# Editing a minibinder against a putative phage protein

The binder covers a surface of β-strands, loops and a neighboring helix on a putative phage protein from Lactobacillaceae, where hydrophobic side chains lie among acidic ones. The target sequence may be a single domain of that protein.

Target: MLMPKPDYAIYPAVFSRDADDGYYVVTFPDVPDTISQGKTLTDAVKNAPDALGVALPDYSSYPTPTPLRDVQRAFPGDIVSLVGVDLRAARRKRRDSTVRKSVTIPQSLDHAARRAGINFSATLTEALERALEHRQN

Starting binder: RRYFRNYRRVFRRVRRAVRESLREYVRKSGGRSREELEREFDERLERQMRTLLGGKVDEAEFRRLRRKFRNALLDEFLREFQ

Backbone model:
């Protein structure tokens, strides 16, 4: 029933120059929590695929790209271009940036968590983040 | 330009504030390791994002946004201040 995830995705990106410092901020209308930057336009273009690669693997289904012409019309003062990302490489890079840990938990907890569909890695990461917030360092 | 609801502006403000705060830290502390600078960056990123977004997004959205801002800023700031 599930469709295979594509190995490549293309989205329109908006490159907005910050007049105060000259940096370009890159945003994606279809992936709104994704952001990137570059000191120059060249740097921004080089960095933009990585931003998509960080964001997209978390999606259960990928957003439909807005037609480039519509994005150009919505952002007439900005540079608008298509940005592609190799999603197979991005998923591999994501796995390589994490550390594998072996832990032991009570069997009844393991069974209950699996029945509930709990993601063990995400839950552990969140719990550690909370614990670290209390320690300040 | 509702697509950018505030994240572009929030990002620029956070970037500026964190850069200024790290610059001051580096001037006062002298030498620092990459690990120390990364820790100081993460603390300042959290503080500035809480100032601008606290109460406006739930915790899950805040953490997702923080991860994205971190990805956009960390390596550049490490190169700038190491």
């Amino acid at each position: 029933m599930l469709m295979p995830k594509p190995d490549y995705a293309i989205y329109p990106a908006v490159f907005s120059r910050d007049a105060d410092d000259g940096y370009y901020v890159v945003t994606f209308p279809d992936v709104p929590d994704t952001i990137s930057q570059g000191k120059t336009l060249t740097d921004a273009v080089k960095n933009a695929p990585d931003a998509l690669g960080v964001a997209l693997p978390d999606y259960s289904s990928y957003p439909t790209p807005t037609p480039l012409r519509d994005v150009q019309r919505a952002f007439p003062g900005d540079i608008v271009s298509l940005v592609g990302v190799d999603l197979r490489a991005a998923r591999r890079k994501r796995r390589d940036s994490t550390v594998r840990k072996s832990v032991t938990i009570p069997q009844s907890l393991d069974h209950a968590a699996r029945r509930a569909g709990i993601n063990f890695s995400a839950t552990l990461t969140e719990a550690l983040e909370r614990a670290l917030e209390h320690r300040q360092n | 330009r509702r697509y950018f609801r505030n994240y572009r502006r929030v990002f620029r403000r956070v970037r500026r504030a964190v850069r200024e705060s790290l610059r001051e830290y580096v001037r006062k502390s002298g030498g620092r390791s990459r690990e120390e600078l990364e820790r100081e960056f993460d603390e300042r990123l959290e503080r500035q994002m809480r100032t601008l977004l606290g109460g406006k997004v739930d915790e899950a959205e805040f953490r997702r946004l923080r991860r994205k801002f971190r990805n956009a800023l960390l390596d550049e700031f490490l190169r700038e201040f190491q």

The binder has 82 residues and meets the target mainly through helices 1 and 3. All structures and effects on binding here are computed, so they are plausible estimates rather than measurements. Each mutant is made from, and compared with, the baseline, meaning the best design so far.

## 1. F69N

Binder Phe69, in helix 3, rests against target Ile35. Would F69N change how strongly the binder is predicted to bind?

Result: Yes, predicted binding is far weaker, and the starting design remains the baseline. The mutant has no reliable bound position. A small polar amide is probably a poor substitute for a ring that covers the greasy isoleucine side chain.

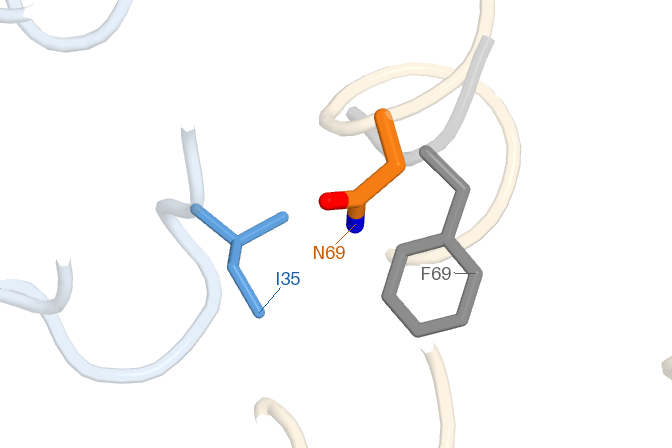
F69N beside target Ile35, overlaid on the baseline pose, with the old side chain gray, the new one orange and target residues blue. Throughout, dashed lines are the polar contacts of just the one model drawn; the description keeps to bonds found in a majority of the models.

## 2. N71F+E76Q

In binder helix 3, Asn71 hydrogen-bonds to target Asp50, while Glu76 lies against target Tyr23 and hydrogen-bonds to it and to Gln37. Does N71F+E76Q retain less predicted affinity than the baseline?

Result: No, it retains about the same, and the baseline stays. However, the binder sits differently. Phe71 meets target Pro29, Val71, Ala74 and Phe75, and Gln76 only grazes target Ala116. The tie therefore does not show that the original arrangement tolerates either edit.

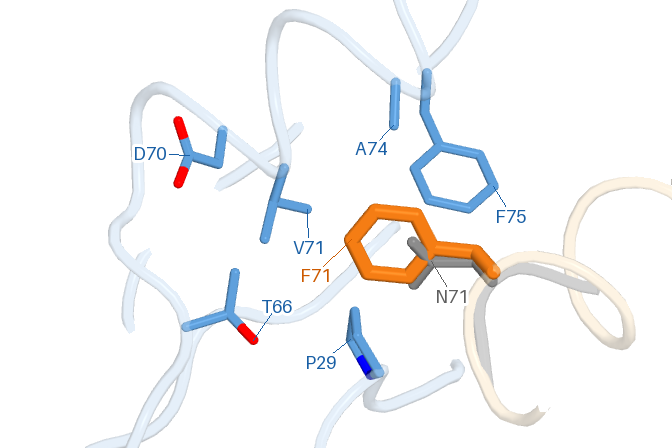
N71F among target Pro29, Val71, Ala74 and Phe75, with the two binders superimposed.

## 3. E43K+N71D

Binder Glu43, in helix 2, has no lasting target contact, and Asn71 bonds to target Asp50. Is any binding benefit predicted from E43K+N71D?

Result: None. The pair is a large predicted liability and is dropped. No dependable complex emerges. Asp71 would put a negative charge beside target Asp50, which is a plausible cause, although the effect of E43K cannot be separated out.

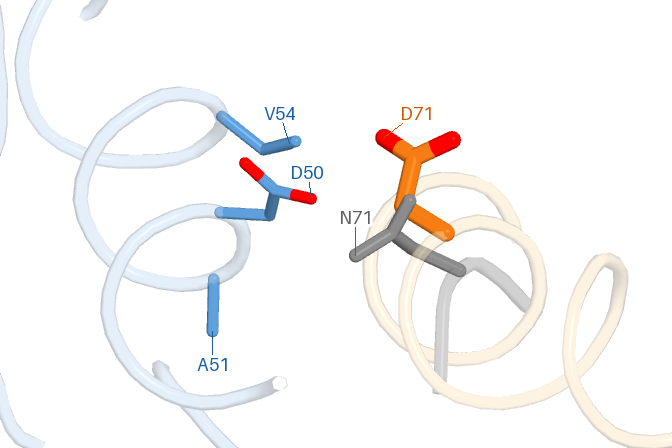
N71D with target Asp50, Ala51 and Val54.

## 4. N71Q

N71Q lengthens the binder amide that bonds to target Asp50 by one carbon. Would it leave predicted binding any different?

Result: Yes, binding is predicted to be weaker, so Asn71 stays. The binder's placement becomes uncertain. Since the chemical group is unchanged, the extra length may simply fit poorly against the target helix.

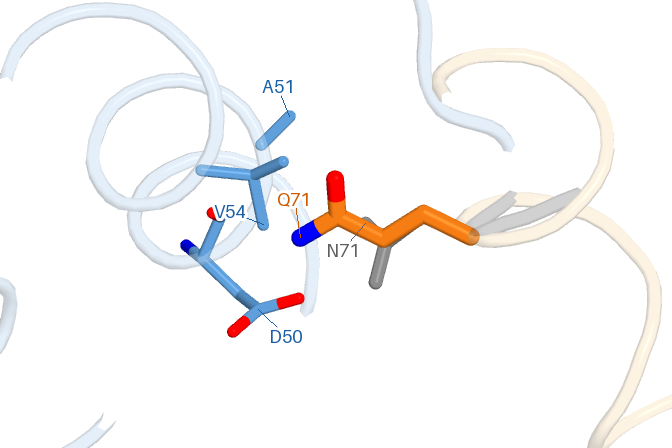
N71Q overlaid on the baseline pose near target Asp50, Ala51 and Val54.

## 5. F11D+E76L

Binder Phe11, in helix 1, lies across target Val25, Ile35 and Gln37, and Glu76 bonds to target Tyr23 and Gln37. Does F11D+E76L keep less of the predicted affinity?

Result: Yes, far less, and neither edit is kept. The mutant finds no convincing position. Aspartate would bring charge to a hydrophobic patch, and leucine cannot make glutamate's hydrogen bonds. Either could account for the loss.

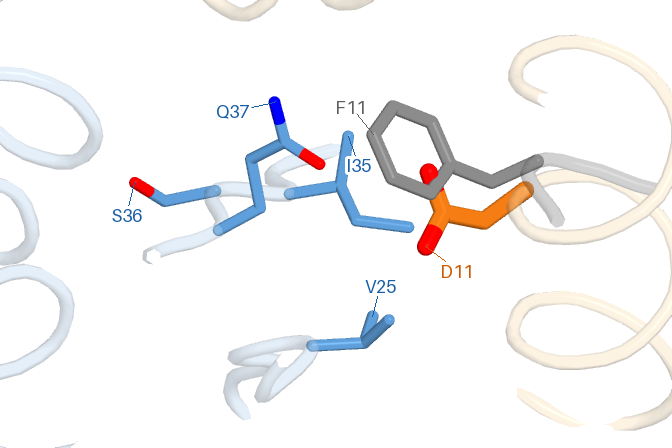
F11D overlaid on the baseline pose with target Val25, Ile35, Ser36 and Gln37.

## 6. R19I+E46R

Binder Arg19, in helix 1, brushes target Asp21 and Tyr23. Binder Glu46, in helix 2, sits near the like charge of target Glu133. Any predicted benefit from R19I+E46R?

Result: No benefit and no harm are predicted, so the baseline stands. Ile19 makes no persistent contact, while Arg46 forms salt bridges with target Glu129 and Glu133. Binder Tyr7 gains contacts with target Ile35 and the Asp33 backbone, but binder Arg8 loses target Ser16 and Asp78. These gains and losses may cancel.

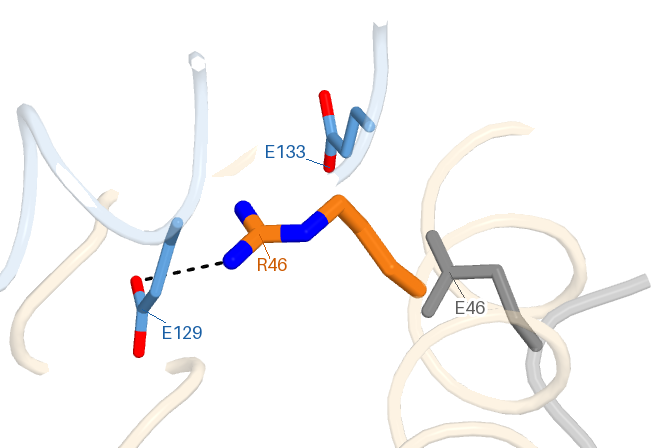
E46R with target Glu129 and Glu133.

## 7. E76V

E76V alone replaces the binder glutamate that bonds to target Tyr23 and Gln37. Would the mutant be expected to bind any differently?

Result: Yes, it is expected to bind far more weakly, and Glu76 stays. No trustworthy pose is found. Valine cannot accept hydrogen bonds and is also a poorer helix former. This single edit suggests that the glutamate helps hold the original pose.

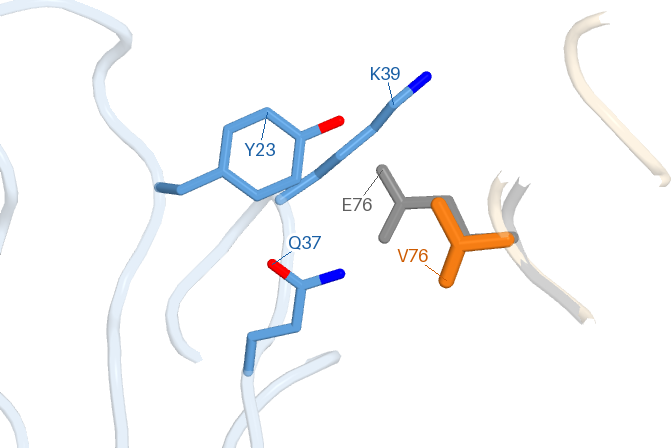
E76V overlaid on the baseline pose near target Tyr23, Gln37 and Lys39.

## 8. N71P

N71P puts proline into binder helix 3 in place of the partner of target Asp50. Does this mutant retain less predicted affinity?

Result: No, it retains about as much, and the baseline is unchanged. The binder adopts another pose, in which Pro71 has no regular target contact. Proline tends to disrupt helices, and the contacts do not explain the tie. As with N71F+E76Q, a similar outcome conceals a different interface.

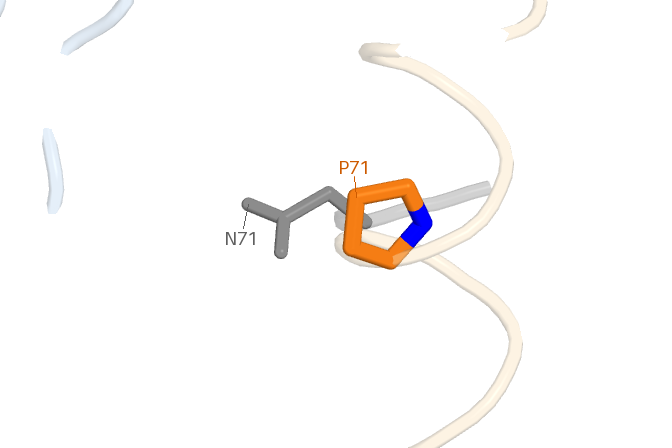
N71P with the two binders superimposed and no target residue close enough to draw.

## 9. R39E+R63H

Binder Arg39, in helix 2, makes no consistent target contact. Binder Arg63, in helix 3, forms a salt bridge with target Glu126 but also sits near target Arg130. Is there any predicted benefit from R39E+R63H?

Result: Yes, a predicted benefit, and this mutant becomes the baseline. Neither new residue touches the target steadily. Binder Asn71 now leans on target Val54, and binder Glu61 comes near the like charge of target Asp33. Relief of the repulsion from Arg130 may help, but the contacts give no clear explanation, and neither edit is tested alone.

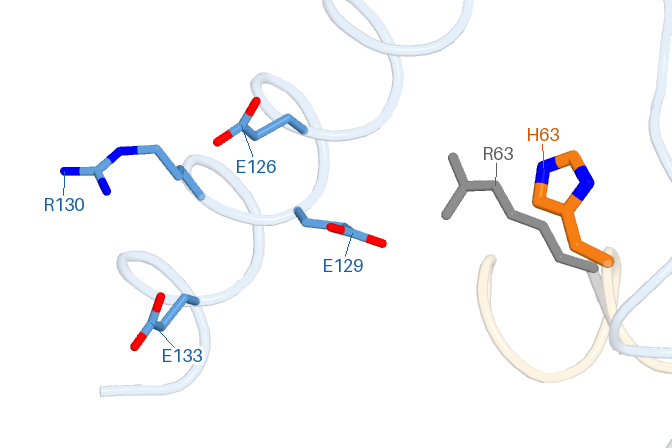
R63H with target Glu126, Glu129, Arg130 and Glu133.

## 10. R67M

Binder Arg67, in helix 3, pairs with target Asp58 while lying close to the positive target Arg94. Would R67M alter predicted binding?

Result: No, predicted binding is essentially the same, and Arg67 remains. Met67 holds no stable contact, and binder Glu61 and Leu65 no longer engage target Asp33. Removing an attraction and a repulsion together may leave little net change.

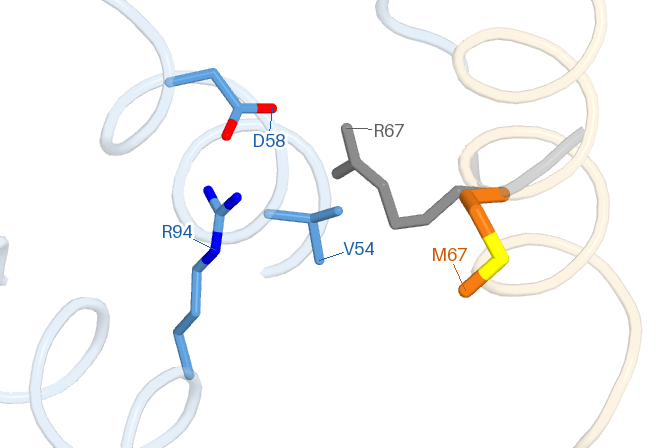
R67M with target Val54, Asp58 and Arg94.

## 11. Y7H+A72N

Binder Tyr7, in helix 1, touches target Asp33. Binder Ala72, in helix 3, sits against target Ile35 and makes a backbone hydrogen bond with Gln37. Does Y7H+A72N hold less predicted affinity than the baseline?

Result: Yes, much less, and the pair is discarded. The complex cannot be modelled with confidence. Asparagine may crowd a spot where the helix comes very close to the target, though His7 could share the blame.

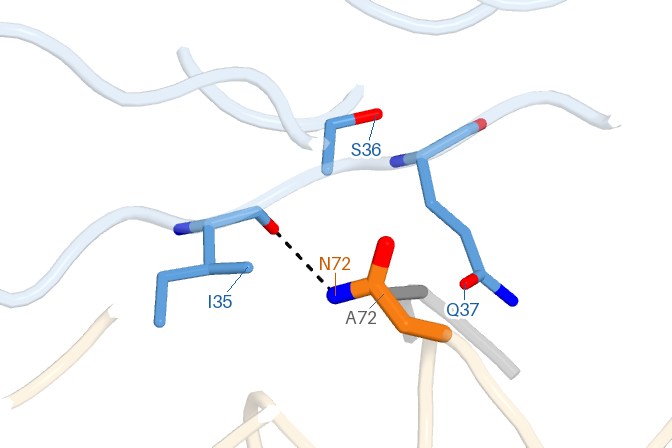
A72N with target Ile35, Ser36 and Gln37.

## 12. Y7L+K68S

Binder Tyr7 touches target Asp33, and Lys68, in helix 3, lies against target Asp33 and Ala55. Any predicted binding benefit from Y7L+K68S?

Result: Yes, a large predicted benefit, making this the new baseline. Leu7 nestles against target Ile35, and Ser68 hydrogen-bonds to that residue's backbone. Binder Arg64 gains a salt bridge with target Asp33, while binder Arg8 and Arg67 reach target Thr27 and Val54, respectively. The smaller side chains may let both helices settle closer, with leucine suiting Ile35's side chain and serine its backbone. The credit belongs to the pair.

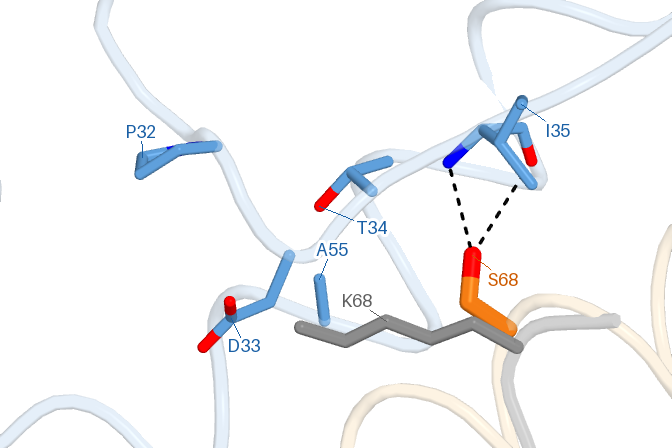
K68S with target Pro32, Asp33, Thr34, Ile35 and Ala55.

## 13. R12K

Binder Arg12, in helix 1, lies against target Asp18 and forms a salt bridge with it. Would R12K make any difference to predicted binding?

Result: No, essentially none, and the baseline keeps Arg12. Lys12 preserves the salt bridge and also touches target Val25. Either long, positive side chain appears to serve here.

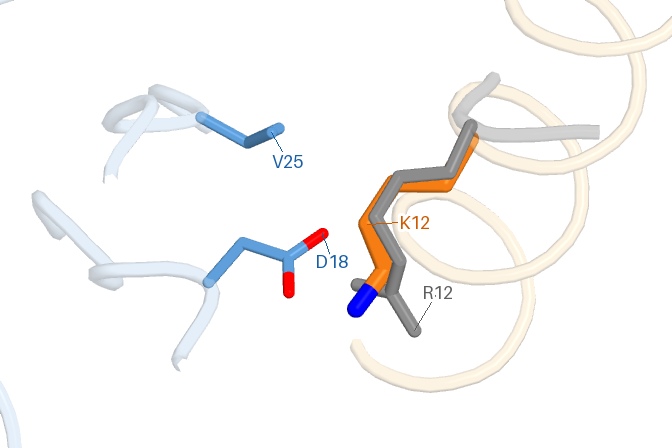
R12K with target Asp18 and Val25.

## 14. R8H+E76Q

Binder Arg8, in helix 1, spans target Ser16, Val25 and Thr27, hydrogen-bonding to Ser16 and pairing with Asp78. Binder Glu76 bonds to target Tyr23 and Gln37 and also touches Lys39. Does R8H+E76Q retain less predicted affinity?

Result: Yes, it retains far less and is set aside. The binder shifts, leaving His8 at target Val54 and Gln76 just skimming target Pro32. Binder Phe11 loses target Gln37, and binder Arg12 loses target Asp18. Histidine lacks arginine's reach and glutamine lacks glutamate's charge, so either may loosen the hold on the strands. Both mutants containing E76Q move from the original pose, but each carries a second edit.

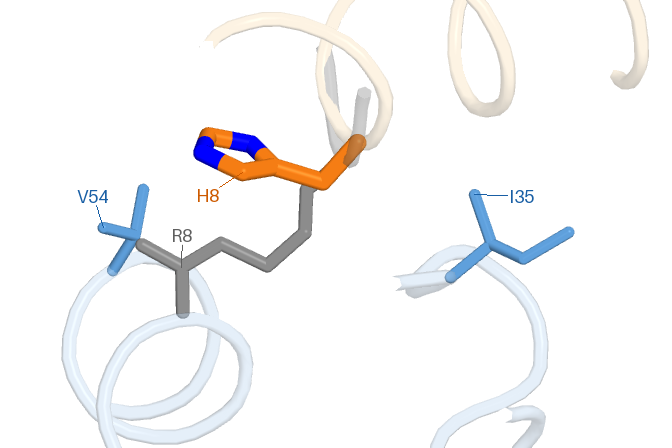
R8H with target Ile35 and Val54, with the two binders superimposed.

## 15. E61R

Binder Glu61, in helix 3, sits near target Asp33, which is also negative. Is any binding benefit predicted from E61R?

Result: Yes, a predicted benefit, and E61R joins the baseline. Arg61 lies against Asp33 and forms a salt bridge with it. Binder Tyr3 gains a hydrogen bond to the same aspartate and binder Arg19 one to target Tyr23, although binder Arg8 loses its bridge to target Asp78. Turning repulsion into attraction is the likely reason for the gain.

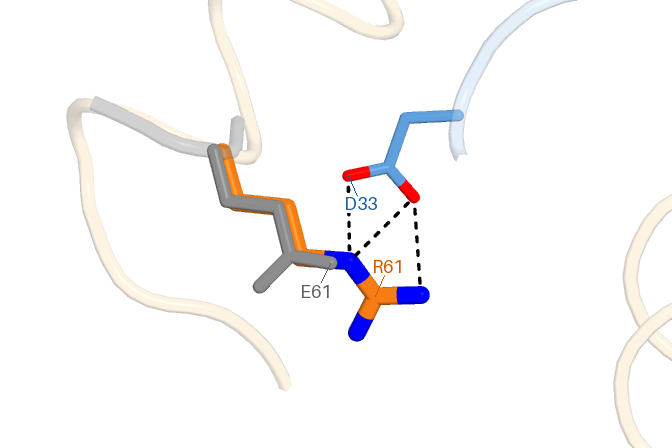
E61R with target Asp33.

## 16. R61M+L65N

In binder helix 3, Arg61 and Leu65 both touch target Asp33, the arginine also forming a salt bridge. Would R61M+L65N change the predicted strength of binding?

Result: Yes, predicted binding is weaker, and the baseline stays. Met61 still touches Asp33 but cannot pair with its charge, and Asn65 hydrogen-bonds to its backbone. Binder Arg12 gains a salt bridge with target Asp20, but binder Tyr3, Arg8 and Phe11 lose contacts with target Asp33, Ser16 and Val25, respectively. Losing the charge at position 61 fits the E61R result, though L65N may contribute.

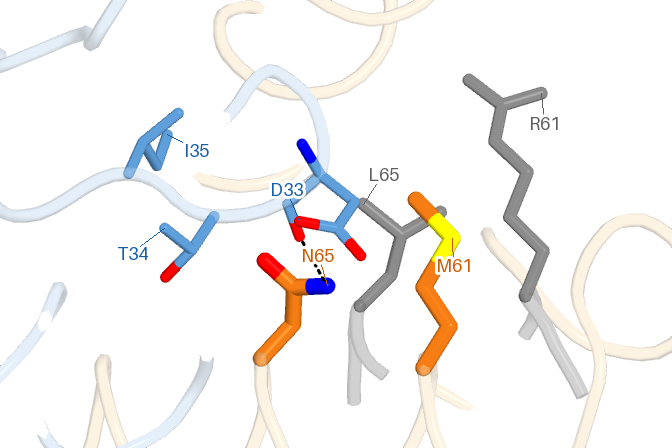
R61M+L65N with target Asp33, Thr34 and Ile35.

## The final design and what the target favors

The best design overall comes from mutant 15 and carries Y7L+R39E+E61R+R63H+K68S. Its interface is modelled with confidence, and it is predicted to bind far better than the starting design.

Final binder: RRYFRNLRRVFRRVRRAVRESLREYVRKSGGRSREELEEEFDERLERQMRTLLGGKVDEARFHRLRRSFRNALLDEFLREFQ

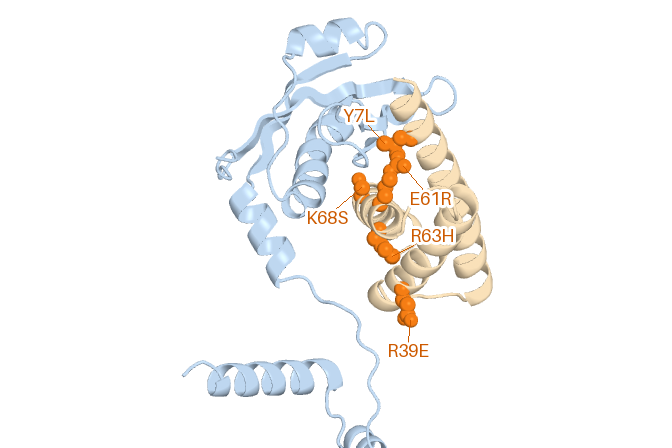
The whole final complex, with the target pale blue, the binder pale orange and side chains that differ from the start shown as orange spheres.

The predictions favor a hydrophobic center around target Ile35, supplied by binder Leu7, Phe11 and Phe69, with Phe4 covering the nearby target Pro29 and Phe75. Small residues appear to suit the close approach of helix 3, where Ser68 bonds to the target backbone and Ala72 lies against the strand. Binder Glu76 provides hydrogen bonds to target Tyr23 and Gln37, and Arg8 stretches across target Ser16, Val25 and Thr27.

Around this center, the predictions favor positive side chains facing the target's aspartates: binder Arg61 and Arg64 at Asp33, arginine or lysine at position 12 for Asp18, and Arg15 at Asp21. Salt bridges matter less where the target presents mixed charges, as suggested by the replacements of binder Arg63 and Arg67.

The predictions argue against a small polar residue at binder position 69, a hydrophobic one at 76, a negative charge at 61 and lengthening Asn71 to glutamine. Aspartate at 11 or 71 and a bulkier residue at 72 also look unfavorable, though that evidence comes only from paired edits.